Interviewer: We start from a 72-residue minibinder against the protein component of ribonuclease P from Dictyoglomus.

The starting design is: DEDEAERERREKIVDIIVKKAKEEGLTDEDALKKLRKVAEEAIKNESNSSEEKADNVFEVFKSNGLLDELSQ

The target is: MGLYFFPKEERLKKQEDFLRILREGKPYSLSKNFVVYIRKGAEKRRIGISVNKKVGKAVVRNKIKRLIREVYRLHRPYLKEDIEMLVIVKPGENIKNLDFHKVKEMLIKIWEKAGILKK

Predicted complex (target, then binder):
């Protein structure tokens, strides 16, 4: 089990967790089709992913979720421990051809802007 | 303790969320009333445009199964 493992306890599951992030979190985005709400001062680090059904078939949406989870997993050691985030993906031209490098670039820029990378 | 303008802005966001739910087929009045309450909680501190916030909140509600739960 390495530093890059994605613990199940870091996954958002309860409706109250999503509501808390939407209410108390700040939105960050590079485009209106890829928005990340980030809440600081959380007791536990968590991530949730919401991909609009109009983005594509279930296979496509699950691929996008997996790419986001993989980028998160690989950067967990460099992220602050007291944050919750909710990644929202909506349909658009910039979403059709997402790959690991594009998702990584977007997330890193957003995380830098939000100030949640460790020193 | 927030002013009238902020209350009206939040009501506008909630109205958009309810409208989107009606367009997706949620028409039961009790379900819409419950949706309104949940939406009001989700947007208490919003400063962005009403349409963008409503869209973001609605997408989360749809993805998390809230609309399906309220339809039961």

How does the binder sit?

Designer: Mainly on its third helix, where Val60 nestles among the target's Phe18, Leu22, Leu86 and Ile88, and polar neighbors reach the target's Tyr37, Ser50, Asn52 and Lys90. The second helix lies against the target's Leu19, Leu22 and Arg23. All structures and binding changes here are computed from modelled interfaces, not measured.

Interviewer: What does N48Q do, in a loop of the binder?

Designer: The predicted effect is negative. Asn48 has no stable contact with the target, and with the longer glutamine the binder cannot be placed reliably, so contacts offer no explanation. The starting design remains the baseline, the best design so far.

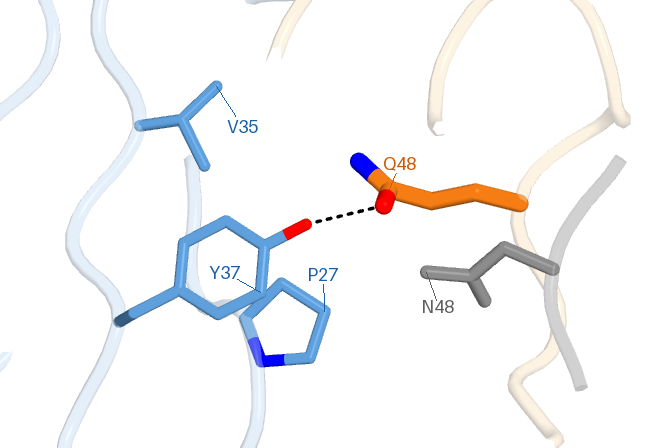
N48Q near the target's Pro27, Val35 and Tyr37, with the old side chain gray, the new one orange and target residues blue. These views use one predicted model apiece and draw its polar contacts as dashes; the discussion ignores those that don't recur across predictions.

Interviewer: And V38L, in the second helix?

Designer: It is predicted to boost binding greatly. Val38 rests on the target's Leu19, whereas the longer leucine reaches Gln15. The binder's Leu66 also meets Gln15, and its Asn64 takes over hydrogen bonding to the target's Ser50 from Glu59 and Ser63. The gain may come from this wider resettling. V38L joins the baseline.

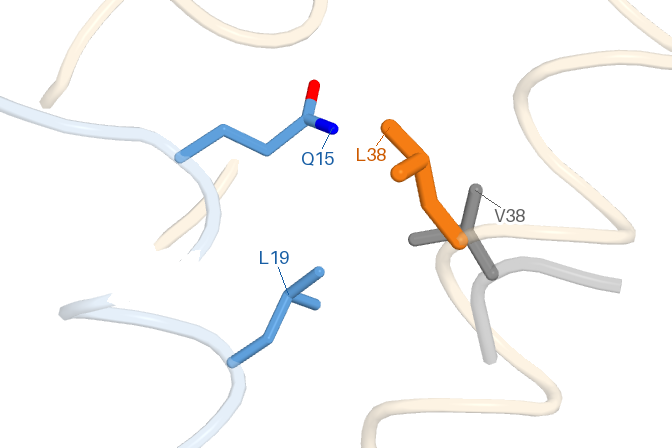
V38L with the target's Gln15 and Leu19.

Interviewer: How does N48Q fare on that background?

Designer: It underperforms badly in silico. Again, lengthening a residue with no lasting target contact leaves the binder's placement uncertain. Asn48 stays.

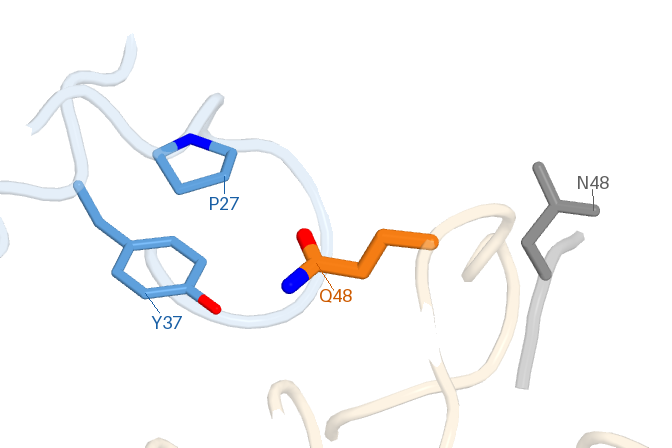
N48Q with the target's Pro27 and Tyr37.

Interviewer: What about L66I, in the fourth helix?

Designer: That is computed to be favorable. Leucine touches the target's Gln15, and isoleucine keeps that contact while adding Phe18. Branching closer to the backbone seems to suit the edge of this hydrophobic patch. The mutation is carried forward.

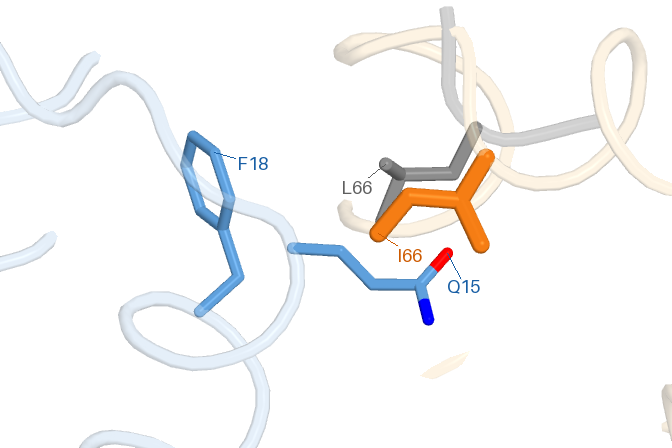
L66I beside the target's Gln15 and Phe18.

Interviewer: And E52D, in the third helix?

Designer: The predicted effect is neutral. Glu52 only grazes the target's Val35, while the shorter aspartate forms a salt bridge with its Lys32. Such a pair may only repay the cost of shedding water. The baseline keeps Glu52.

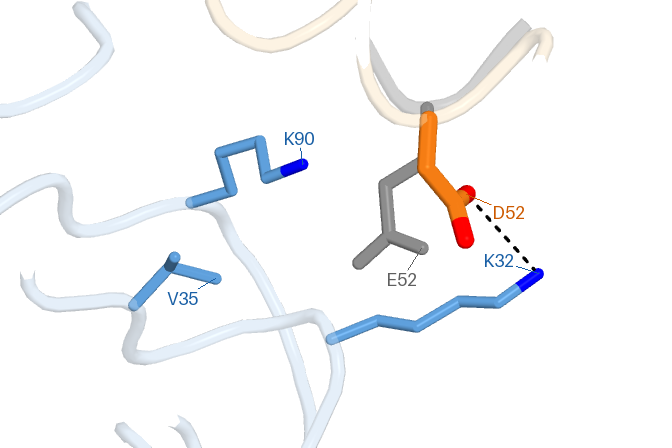
E52D with the target's Lys32, Val35 and Lys90.

Interviewer: What does N48Q do with Ile66 present?

Designer: It is predicted to diminish binding sharply. There is no steady asparagine contact to lose and no trustworthy model of the new complex, so the cause is unclear. The variant is dropped.

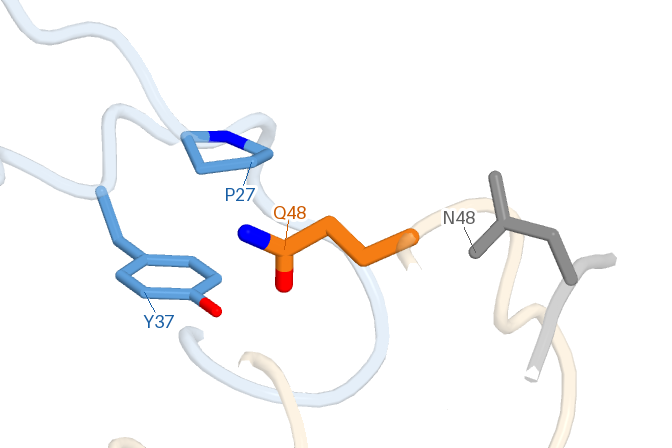
The N48Q variant laid onto the earlier design's pose, near the target's Pro27 and Tyr37.

Interviewer: How about V60S, in the third helix?

Designer: It is computed to be highly unfavorable. Valine fits among the target's Phe18, Leu22, Leu86 and Ile88, and with serine no dependable binding arrangement emerges. A small polar side chain probably underfills that patch and buries a hydroxyl without a partner. Val60 stays.

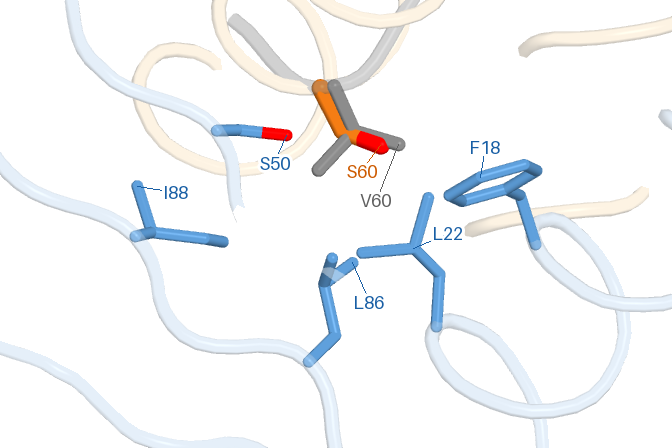
V60S among the target's Phe18, Leu22, Ser50, Leu86 and Ile88.

Interviewer: And next door, E59Q?

Designer: This variant outperforms the baseline in silico. Glu59 hydrogen bonds to the target's Asn52 and leans on Ile88. Glutamine still bonds to Asn52 and now also to the target's Ser50 and the backbone of Val89, plausibly because an amide donates hydrogen bonds as well as accepting them. Elsewhere, the binder's Leu38 picks up the target's Leu19, and Ser63 replaces Asn64 as a partner of Ser50. Gln59 is adopted.

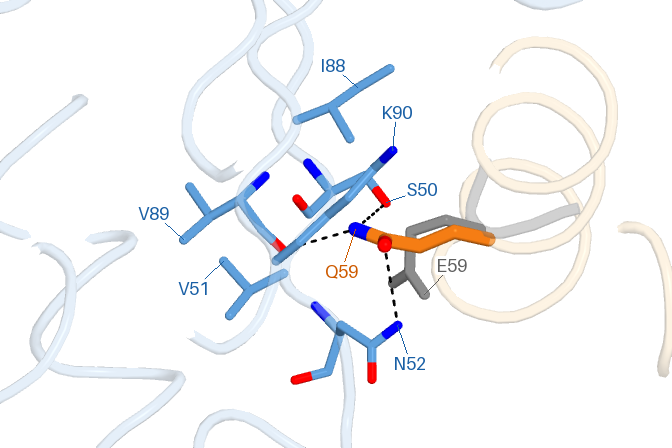
E59Q with the target's Ser50, Asn52, Ile88 and Val89.

Interviewer: What happens with Q59I at the same position?

Designer: The predicted effect is positive. Isoleucine gives up glutamine's hydrogen bonds and instead lies against the target's Ser50, Asn52, Ile88 and Lys90. The binder's Ser63 switches to the backbone of the target's Val51, and Asn64 regains Ser50. Nonpolar packing apparently serves this spot better, while neighbors satisfy the polar groups. Ile59 enters the baseline.

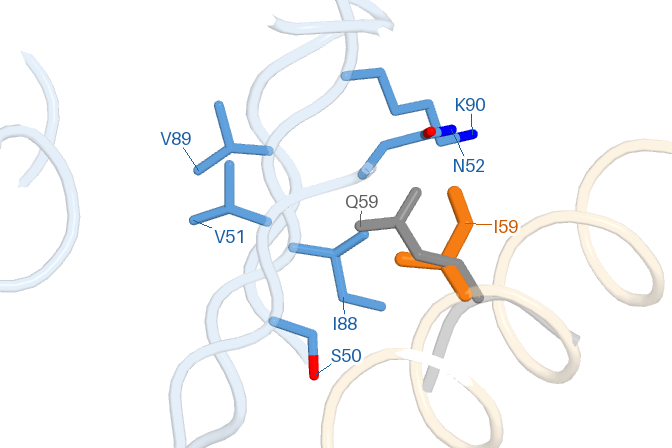
Q59I with the target's Ser50, Asn52, Ile88 and Lys90.

Interviewer: And N48Q on this baseline?

Designer: It underperforms in silico. Here glutamine hydrogen bonds to the target's Tyr37, where asparagine has no regular partner, so the contacts do not account for the loss. Perhaps asparagine better supports the loop's shape, as it often does in turns. Asn48 is retained.

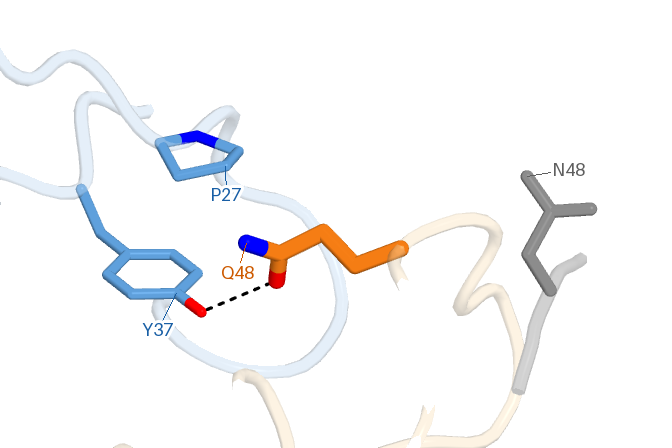
N48Q near the target's Pro27 and Tyr37, with the old binder laid onto the new pose.

Interviewer: What does V60N do?

Designer: The predicted effect is strongly negative. Valine's snug seat in the hydrophobic patch gives way to a complex that cannot be modelled with confidence. Asparagine is nearer valine's size than serine is, which suggests polarity is the shared problem. The baseline is unchanged.

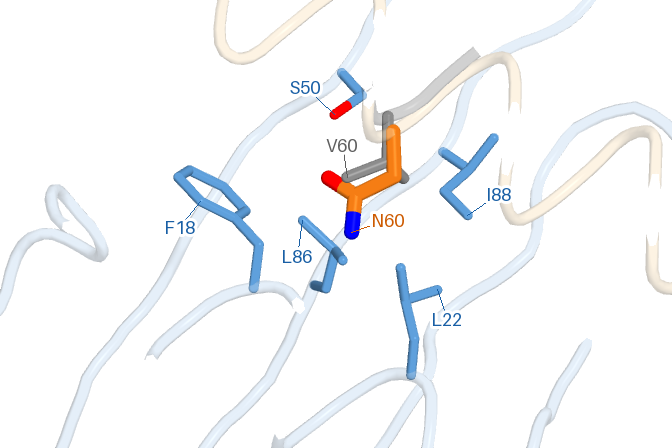
The V60N variant laid onto the earlier design's pose, among the target's Phe18, Leu22, Leu86 and Ile88.

Interviewer: How about K62R, further along that helix?

Designer: Predicted binding is about the same. Either side chain lies against the target's Lys53, placing positive charge beside positive charge, so the swap presumably relieves nothing. Lys62 remains.

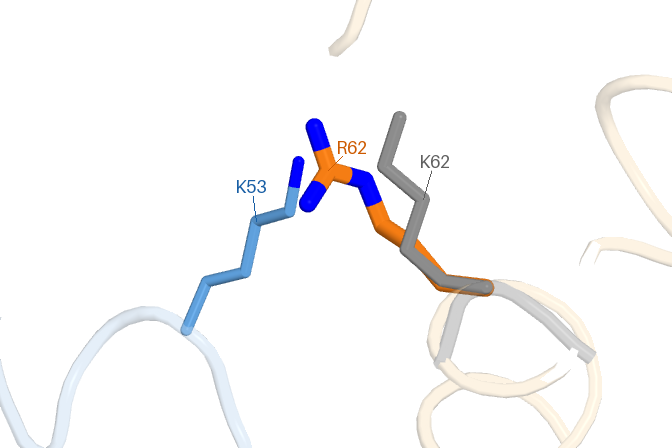
K62R beside the target's Lys53.

Interviewer: And N45P, in the loop after the second helix?

Designer: It is computed to be very unfavorable. Asn45 just brushes the target's Arg23 and Glu24, and proline holds no contact. However, salt bridges vanish from the binder's Glu41 to Arg23, which gets a backbone hydrogen bond instead, and from its Asp55 to the target's Lys90. Proline's rigid ring may distort the loop and shift the flanking helices. Asn45 stays.

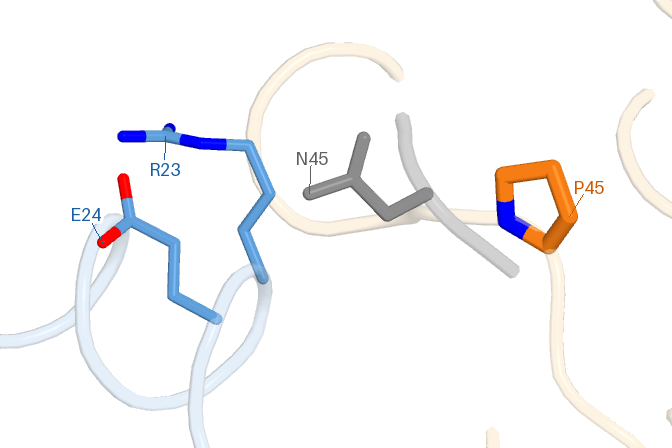
N45P with the target's Arg23 and Glu24.

Interviewer: What about its neighbor, K44G?

Designer: That is predicted to boost binding. Lys44 rests on the target's Arg23, which glycine hardly reaches. The binder's Glu41 again trades its salt bridge for a backbone hydrogen bond, and its Glu46 now packs against and hydrogen bonds to the target's Tyr37. Removing a positive charge near Arg23, or freeing the loop to settle, could explain the gain. Gly44 is carried forward.

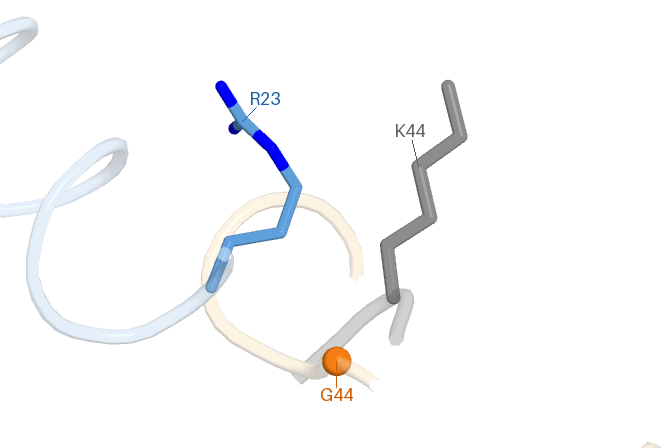
K44G beside the target's Arg23, with the old binder laid onto the new pose.

Interviewer: How does E69S fare, in the fourth helix?

Designer: It performs on a par with the baseline in silico. Both residues merely skim the target's Gln15, and the binder's Lys62 stops packing against the target's Lys53 at no evident cost. Glu69 is kept.

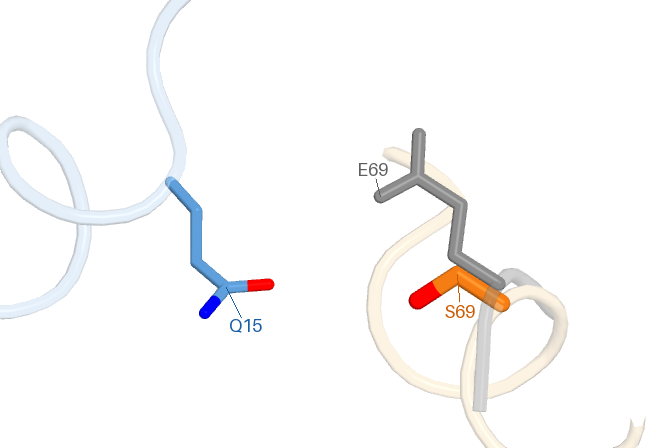
E69S near the target's Gln15.

Interviewer: And A42K, in the second helix?

Designer: It is predicted to diminish binding substantially. Ala42 tucks against the target's Leu22, close enough for a hydrogen bond between its backbone and that of Arg23. Lysine loses both, touches Leu19 and brings like charge near Arg23. The binder's Val57 also leaves Leu22, and new contacts from its Ser63 and Asn64 evidently do not compensate. Bulk and charge could each contribute. Ala42 stays.

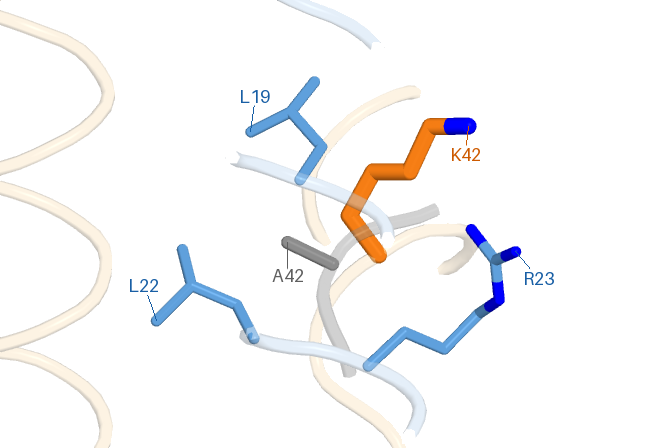
A42K with the target's Leu19, Leu22 and Arg23.

Interviewer: What does A42L do there?

Designer: It underperforms by a wide margin in silico. Leucine touches the target's Leu19, Leu22 and Arg23, but the backbone hydrogen bonds from binder positions 41 and 42 disappear, and Ile66 loses the target's Phe18. Since leucine is uncharged, size looks like the common cause, with a larger side chain propping the backbones apart. The baseline keeps alanine.

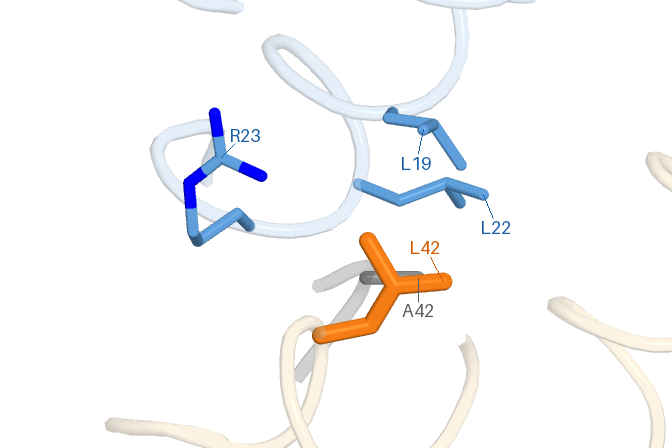
A42L with the target's Leu19, Leu22 and Arg23.

Interviewer: And N56L, in the third helix?

Designer: The computed effect is essentially neutral. Asn56 hydrogen bonds to the target's Tyr37 and Lys90 and packs against Tyr37 and Ile88. Leucine loses the bonds but extends the packing to Val35, and the binder's own Lys53 now bonds to Tyr37. Meanwhile the binder's Asp55 and Ile59 let go of Lys90, and its Val57 of Leu22. Gains and losses seem to cancel, and Asn56 remains.

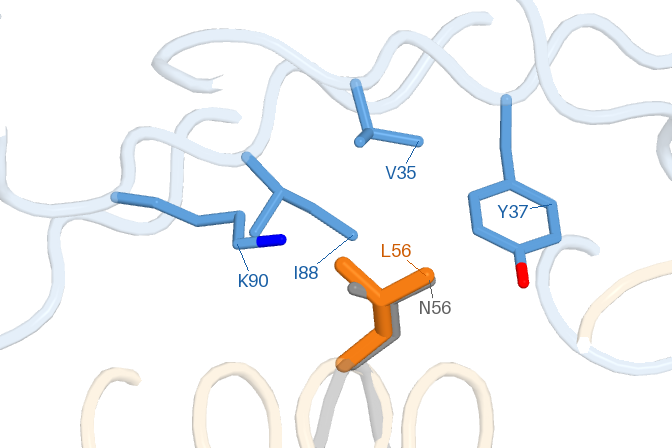
N56L with the target's Val35, Tyr37, Ile88 and Lys90.

Interviewer: Which design comes out best overall?

Designer: The one carrying V38L+K44G+E59I+L66I, with position 59 reached by way of glutamine. It far outperforms the starting design in silico, and its interface is predicted with confidence.

Its sequence is: DEDEAERERREKIVDIIVKKAKEEGLTDEDALKKLRKLAEEAIGNESNSSEEKADNVFIVFKSNGILDELSQ

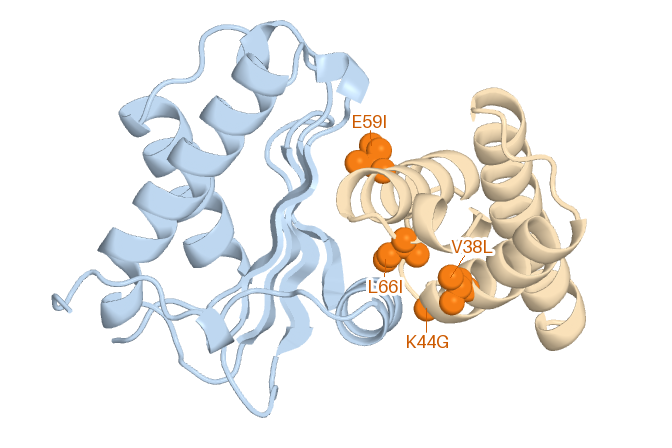
The whole final complex, with the target pale blue, the binder pale orange and the side chains that differ from the start as orange spheres.

Interviewer: So what does this target want from a binder?

Designer: The predictions favor a nonpolar center, with the binder's Val60 in the patch formed by the target's Phe18, Leu22, Leu86 and Ile88, flanked by the binder's Val57 and Phe61. Around it they favor leucine at 38 and isoleucine at 59 and 66. Position 42 does best small, letting the backbones meet, and glycine suits loop position 44.

Polar contacts line the rim: the binder's Glu46 and Asn56 with the target's Tyr37, Asp55 with its Lys90, and Ser63 and Asn64 with its strand at Ser50 and Val51. Leucine is tolerated at 56, and the swaps tried at 52, 62 and 69 matter little.

The predictions argue against polar residues at 60, bulk at 42, proline at 45 and glutamine at 48. They also suggest judging a new hydrogen bond or salt bridge by how the whole interface settles, since adding one does not by itself improve predicted binding.